Designing a minibinder against thymidylate kinase

The target is thymidylate kinase from an unclassified member of candidate division Zixibacteria.

Target sequence: MKRGIFITLEGIDASGKTTQFKRLVNYLKRRGYDVVSFREPGGEDVSERIRKILLDNRFALTREAELFLYLASRSQLVLNRIIPFLKDKKIIVCDRFSDSTLAYQGYGRGLSLKLVKKLNDFATNRLVPDLTILIDVPLKESLKRAKDKKKDRLERSGISFYQRVRGGFLEIARKEKTRVKMVDGIGGVEKTWDKVKAVVDEFLQID

Starting binder: MSASEAFQRFLDYVLSLPESEQEALVMKAFIFMDEAEYMDDGDGIDEDEVKSYFSDLGYTDEELELLLALYNQDKAEEAAQ

Predicted complex (target, then binder):
């Protein structure tokens, strides 16, 4: 049976993705669509409790435990909320989904990409978004302004993780060109929104 | 000035830490920026609410001072574009 439409937004933290997510949800509602929105981890009672564990920096999570917590949150959200709303022919807009786990836990943490993909399929009952908007932002712009010594040291400490994650998103986009549409986040909120709107209008065939 | 004052303060603070702690702070900062943006109604954040929320997630007062300055500078630069 024909189901609703599943749209996701992806990008590294602090990419402006959340602002674009909020704008997209409001835009689609104003266009008369029946829209439900979520963010991961979260969007379901158990998932919200899992979110608190994942965000609490006082916990020392292993890479594997971290992965399993993201997957548990996703399974609860998908099976208890997303799938039922898709059967009810709604448009779902989700801030992060399975691509985030591949980018962060796979490319970022170094867990097996094959295993992460398989576990994502298991946790989601093989649900795949119809459209994924990847907002790619210039992490390099901030680094270009830092002195070379500070930039080099910062790259060795923590920025290299986020560089791997960004590289992971770009590789996912390269491999999934039909589903994943990349939008650069350059030029501020309004210019980024114009690009996001254009992608969604084309996908939904809005004149 | 080539870099924003808030970003430079954050960078200096990260590099002042033992190397084993630097990645954790960078991750905390990226998570903070994403979550604070979610809490932002478009009229700006309520700093007391944000501090309370992140204190419950294990952020220190010193970290929160730096991260709020970074968030506010980032939003000011975004608005100027």
């Amino acid at each position: 049976m024909k189901r609703g439409i599943f749209i996701t937004l992806e990008g590294i933290d602090a990419s402006g993705k959340t602002t674009q997510f909020k704008r997209l949800v409001n835009y689609l509602k104003r266009r008369g669509y029946d829209v439900v929105s979520f963010r991961e981890p979260g969007g379901e009672d158990v998932s919200e409790r899992i979110r608190k564990i994942l965000l609490d920096n006082r916990f020392a999570l292993t890479r594997e435990a971290e992965l399993f917590l993201y997957l548990a949150s996703r399974s609860q959200l998908v099976l208890n909320r997303i799938i039922p709303f898709l059967k009810d022919k709604k448009i779902i807009v989700c801030d992060r989904f399975s691509d985030s786990t591949l980018a962060y836990q796979g490319y970022g943490r170094g867990l097996s990409l094959k295993l992460v993909k398989k576990l994502n399929d298991f946790a989601t009952n093989r649900l795949v978004p119809d459209l994924t908007i990847l907002i790619d932002v210039p992490l390099k712009e901030s680094l270009k302004r830092a002195k070379d010594k500070k930039k080099d040291r910062l790259e060795r400490s923590g920025i290299s993780f986020y560089q791997r994650v960004r590289g992971g998103f770009l590789e996912i986009a390269r491999k999934e060109k039909t589903r994943v549409k990349m939008v650069d986040g350059i030029g501020g909120v309004e210019k980024t929104w114009d690009k996001v709107k254009a992608v969604v209008d084309e996908f939904l065939q809005i004149d | 000035m080539s870099a924003s004052e808030a970003f430079q303060r954050f960078l200096d603070y990260v590099l002042s830490l033992p190397e084993s702690e630097q990645e954790a702070l960078v991750m905390k900062a990226f998570i903070f920026m994403d979550e604070a943006e979610y809490m932002d109604d478009g009229d700006g954040i309520d700093e007391d609410e944000v501090k309370s929320y992140f204190s419950d997630l294990g952020y220190t007062d010193e970290e929160l001072e730096l991260l709020l300055a970074l968030y506010n500078q980032d939003k000011a630069e975004e608005a100027a574009q």

Nothing here is measured: all structures and effects on binding are computed predictions.

How does the starting binder respond to the swaps Phe7→Ile/Leu17→Gln/Met27→Ile?

Result: The variant scores above the start and becomes the running best. In binder helix 1, Ile7 rests against target Ser142 and Leu143, where Phe7 only grazed Ser142. In helix 2, Ile27 keeps methionine's contact with target Phe161 but leaves Arg109. Loop residue 17 has no lasting partner either way. Branched hydrophobic side chains may suit these patches, though no swap is tested alone.

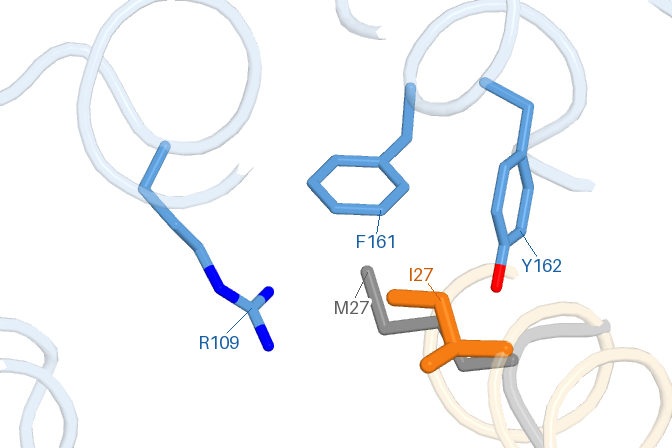
Met27→Ile beside target Arg109, Phe161 and Tyr162, with the old side chain gray, the new one orange and target residues blue. Dashes in these pictures mark polar contacts in a single prediction; a bond that most other predictions lack is treated as absent in the text.

What happens when Gln8→Asn/Tyr38→Phe is added?

Result: It scores above the running best, and both swaps are kept. In helix 1, Gln8 only brushed the target, whereas the shorter Asn8 hydrogen-bonds to the backbone of target Arg145 and Lys147, and through its own backbone to Lys150. In helix 2, Phe38 retains tyrosine's contacts with target Thr18 and Arg39, suggesting that the hydroxyl is dispensable.

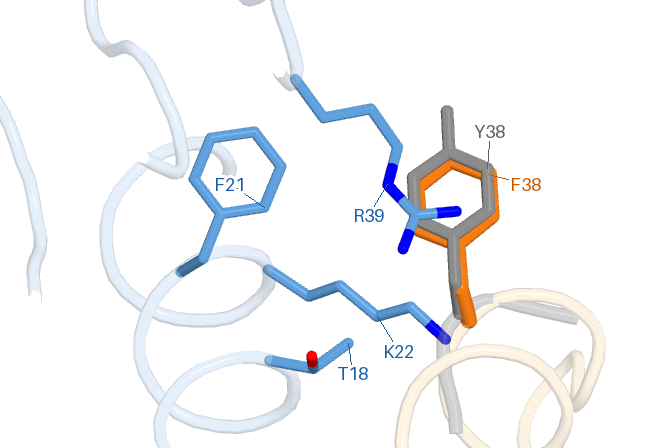
Tyr38→Phe with target Thr18, Phe21, Lys22 and Arg39.

How does Ile31→Lys/Glu35→Leu/Asp40→Glu fare?

Result: Scoring far below the running best, it is dropped. Glu35 in helix 2 formed salt bridges with target Arg39 and Arg51, and leucine offers only a hydrophobic contact with Leu55. Loop residue 40 loses its backbone hydrogen bond to target Lys22, while residue 31 stays marginal. Leaving the arginines without their acidic partner is a likely cost.

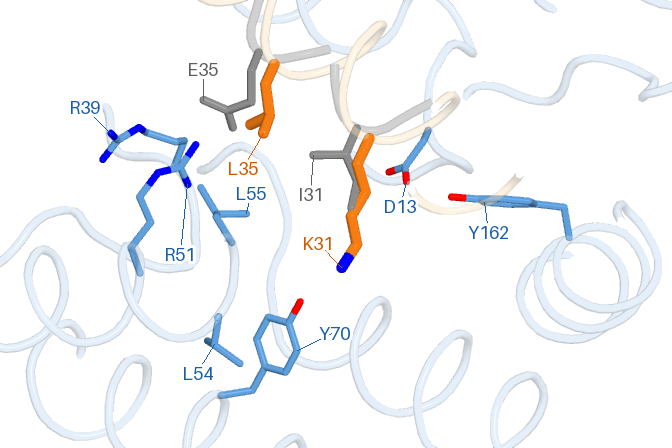
Glu35→Leu and Ile31→Lys among target Asp13, Arg39, Arg51 and Leu55.

What is the effect of Val26→Trp/Glu35→Trp/Leu57→Tyr?

Result: This variant also scores far below the running best. It cannot be placed reliably on the target, so its contacts are unknown. Previously, Val26 in helix 2 lay against target Gly158, Ile159 and Tyr162, and Leu57 in helix 3 against target Leu55 and Asp56. The bulky rings may not fit, and Glu35's charge is again removed.

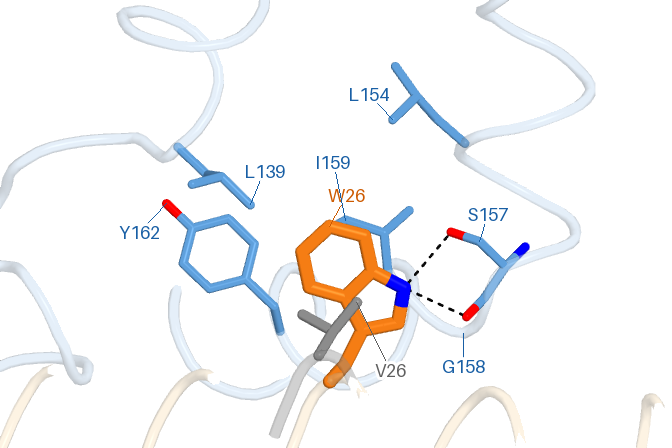
Val26→Trp with target Leu154, Gly158, Ile159 and Tyr162.

What does Leu15→Phe do on its own?

Result: The swap scores above the running best and is carried forward. From helix 1, Leu15 touched target Lys150 and Arg153, and Phe15 reaches Leu154 as well. The larger ring plausibly covers more of the nonpolar surface formed by that leucine and the long carbon stems of lysine and arginine.

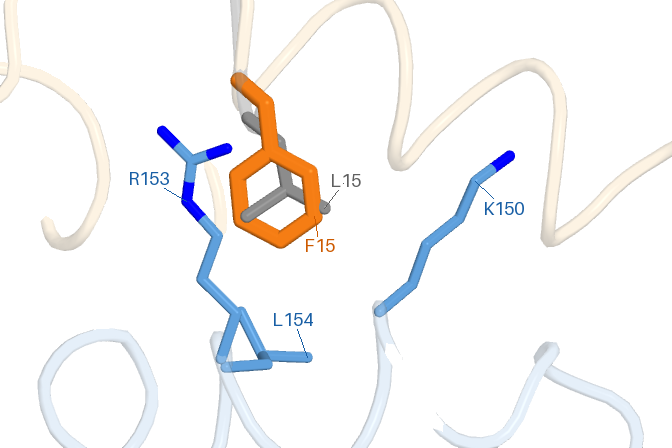
Leu15→Phe beside target Lys150, Arg153 and Leu154.

Where does Phe38→Trp/Phe54→Met/Leu68→Ile land?

Result: It scores above the running best, and all three swaps stay. Trp38 keeps the contacts with target Thr18 and Arg39 and spreads onto Phe21 and Lys22. Binder residues 54 and 68, in helices 3 and 4, have no persistent target contact before or after. The broader ring is a tempting explanation, but the other swaps could act through the binder's fold.

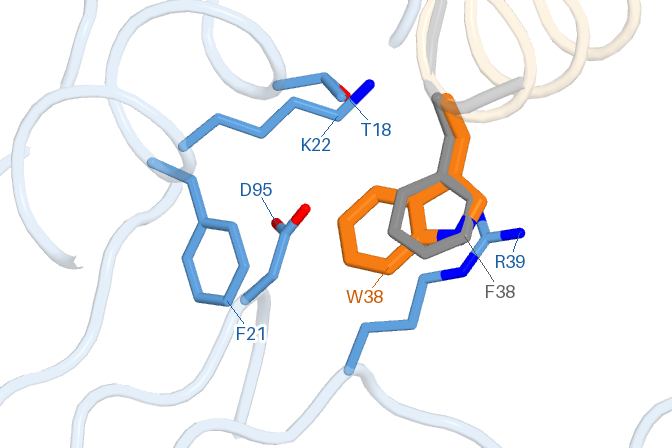
Phe38→Trp amid target Thr18, Phe21, Lys22, Arg39 and Asp95.

How does Asn8→Leu/Phe15→Val compare?

Result: The pair scores far below the running best and is discarded. Neither new residue holds steady contact with the target. Leucine lacks the amide that bonded to the backbone of target Arg145 and Lys147, and valine seems too short to reach Lys150, Arg153 and Leu154. Binder Ser4 and Ile7 also lose contacts, suggesting that helix 1 loosens.

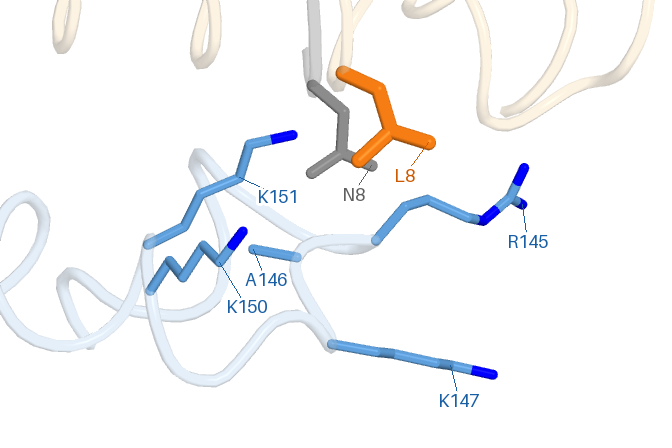
Asn8→Leu near target Arg145, Ala146, Lys147 and Lys150.

What follows from Asp12→Gln/Trp38→Asp/Glu78→Trp?

Result: The running best stands, as this variant scores far below it. In helix 1, Gln12 gives up aspartate's salt bridge with target Lys150. Asp38 gains one with target Arg39 but forfeits the ring's packing over Thr18, Phe21 and Lys22. Trp78 in helix 4 settles against target Gly187, Gly188 and Val189. These gains apparently fail to offset the losses, which include Asn8's bonds to the target backbone.

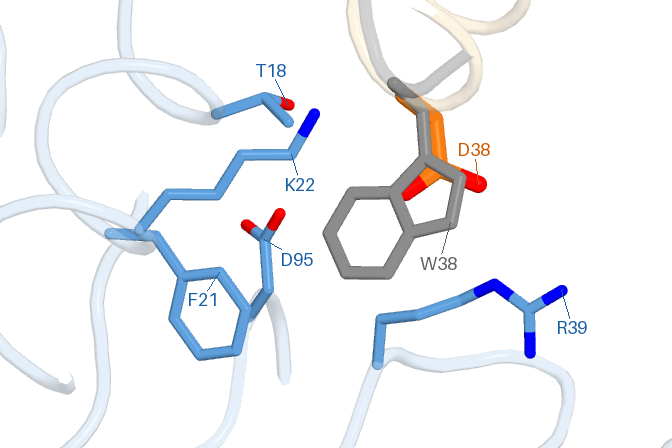
Trp38→Asp with target Thr18, Phe21, Lys22 and Arg39.

What happens with Asn8→Asp/Phe15→Leu?

Result: It scores below the running best and is set aside. Asp8 forms a salt bridge with target Lys150 but loses the bonds to the Arg145 and Lys147 backbone, probably because a carboxylate cannot donate hydrogen bonds. Leu15 retains only target Arg153. Since leucine has already scored below phenylalanine here, Asp8's share of the decline is uncertain.

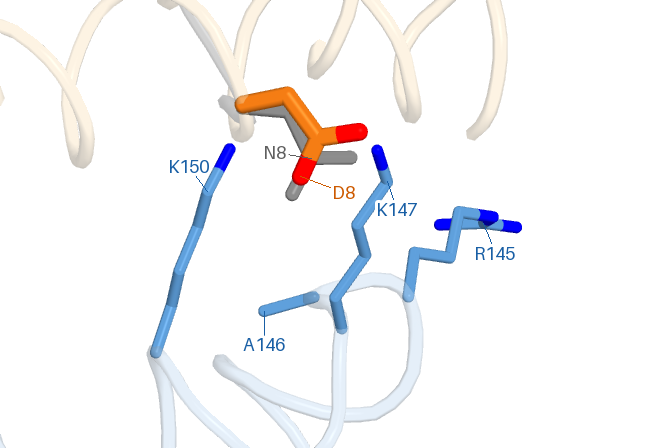
Asn8→Asp beside target Arg145, Ala146, Lys147 and Lys150.

How does the binder take Ser2→Thr/Ser20→Gly/Asp34→Glu?

Result: The variant scores about level with the running best, which is retained. Binder residues 2 and 20 have no stable target partners in either form. In helix 2, Glu34 keeps the salt bridge with target Arg96 and adds Lys17, but loses a hydrogen bond to the Ala14 backbone. Both acids sit near the like charge of target Asp13, and the trade may simply balance.

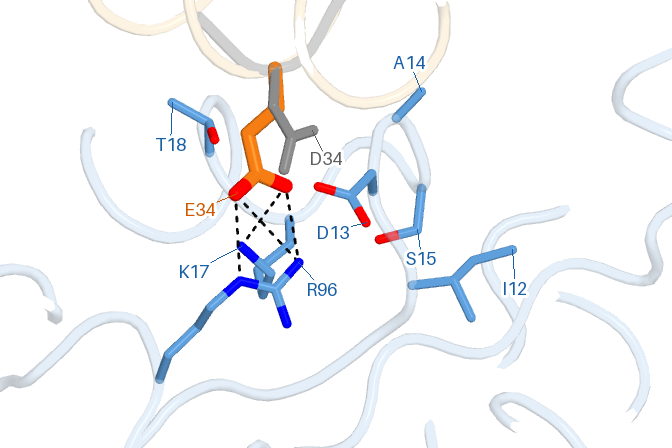
Asp34→Glu among target Asp13, Ala14, Lys17 and Arg96.

What does Asn8→Gln do alone?

Result: This reversal scores below the running best, so Asn8 stays. Glutamine carries the same amide one carbon farther out, yet it loses the bonds to the backbone of target Arg145 and Lys147 and merely skims Lys150. The single swap isolates asparagine's contribution and suggests that this target loop needs the amide at a particular distance.

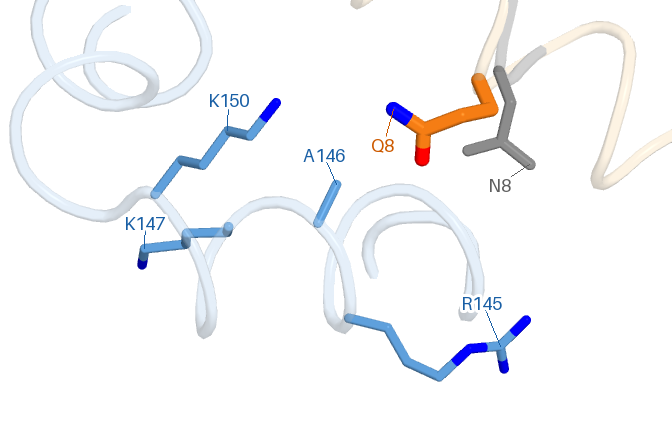
Asn8→Gln with target Arg145, Ala146, Lys147 and Lys150.

Where does Asp34→Glu/Trp38→Phe stand?

Result: It scores about even with the running best and is not adopted. Glu34 again exchanges the bond to target Ala14 for a salt bridge with Lys17. Phe38 still lies against target Thr18 and Arg39 but gives up packing with Phe21 and Lys22. As Glu34 appeared neutral earlier, either ring probably serves, which cautions against crediting Trp38 alone for the gain when it arrived.

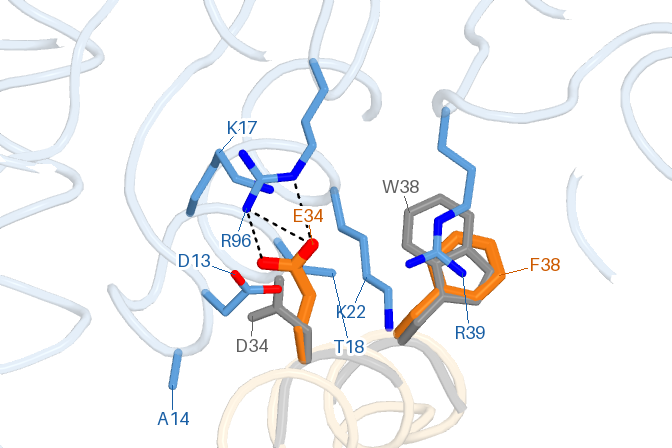
Asp34→Glu and Trp38→Phe near target Lys17, Thr18, Arg39 and Arg96.

What comes of Phe15→Val/Glu37→Phe?

Result: The variant scores far below the running best, and neither swap is kept. Val15 again loses the patch around target Arg153. In helix 2, Phe37 still meets target Thr18 but cannot reproduce glutamate's hydrogen bonds to the side chain and backbone of Thr19. Either loss could matter, and their effects cannot be separated.

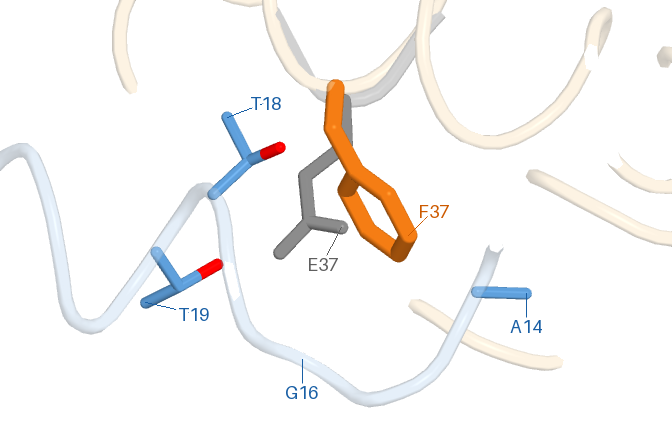
Glu37→Phe beside target Ala14, Gly16, Thr18 and Thr19.

How does Val26→Met fare by itself?

Result: It scores roughly the same as the running best, and Val26 remains. By now valine only skirts target Leu154, Gly158 and Ile159. The longer, flexible methionine makes fuller contact with Leu154, showing that an added contact need not improve predicted binding.

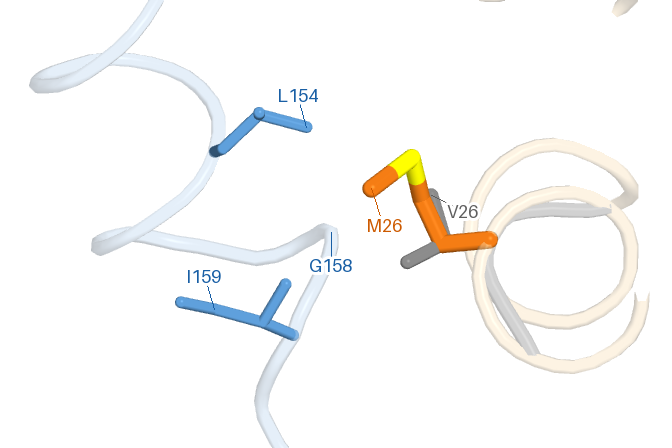
Val26→Met with target Leu154, Gly158 and Ile159.

What is the effect of Ser4→Lys/Tyr59→Pro/Glu78→His?

Result: It scores far below the running best and is dropped. In helix 1, Lys4 loses serine's hydrogen bond to the backbone of target Arg145. Binder residues 59 and 78 make only glancing contact before and after. Proline may nevertheless reshape its loop, since nearby binder Leu57 loses a backbone hydrogen bond to target Asn57. No single swap can be assigned the blame.

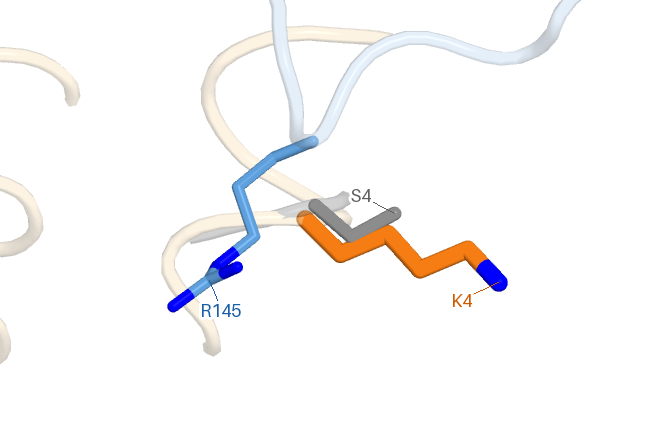
Ser4→Lys beside target Arg145.

The best design overall carries Phe7→Ile/Gln8→Asn/Leu15→Phe/Leu17→Gln/Met27→Ile/Tyr38→Trp/Phe54→Met/Leu68→Ile. It scores far above the start, and its interface is predicted with confidence.

Final binder: MSASEAINRFLDYVFSQPESEQEALVIKAFIFMDEAEWMDDGDGIDEDEVKSYMSDLGYTDEELELLIALYNQDKAEEAAQ

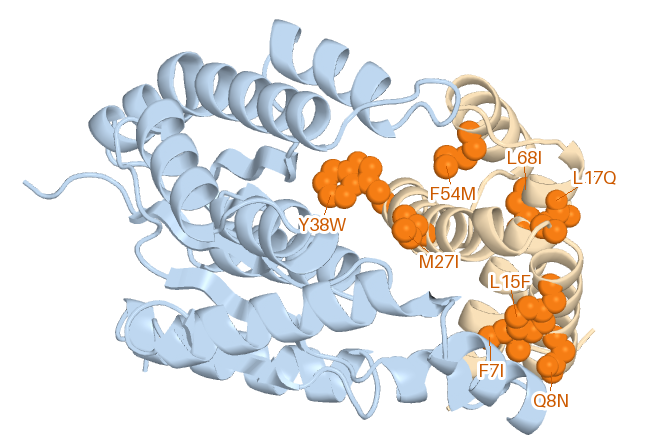
The whole final complex, with the target pale blue, the binder pale orange and side chains that differ from the start as orange spheres.

The predictions favor a binder whose first helix follows the target from Leu143 to Leu154. The clearest preferences, each backed by a single swap, are Asn8, a short amide that bonds to the target backbone, and Phe15, a ring covering target Lys150, Arg153 and Leu154. Combined swaps give weaker support to a small hydrogen-bonding residue at binder position 4, isoleucine at 7 and an acid at 12.

Along helix 2, the predictions favor isoleucine at 27, either acid at 34, Glu35 facing target Arg39 and Arg51, Glu37 bonding to target Thr19, and tryptophan or phenylalanine at 38. Position 26 accepts valine or methionine. They disfavor glutamine at 8 and smaller side chains at 15. On the evidence of combined swaps, they also argue against hydrophobic replacements for Asn8, Glu35 or Glu37, aspartate at 38, proline at 59, and large rings placed together at 26, 35 and 57.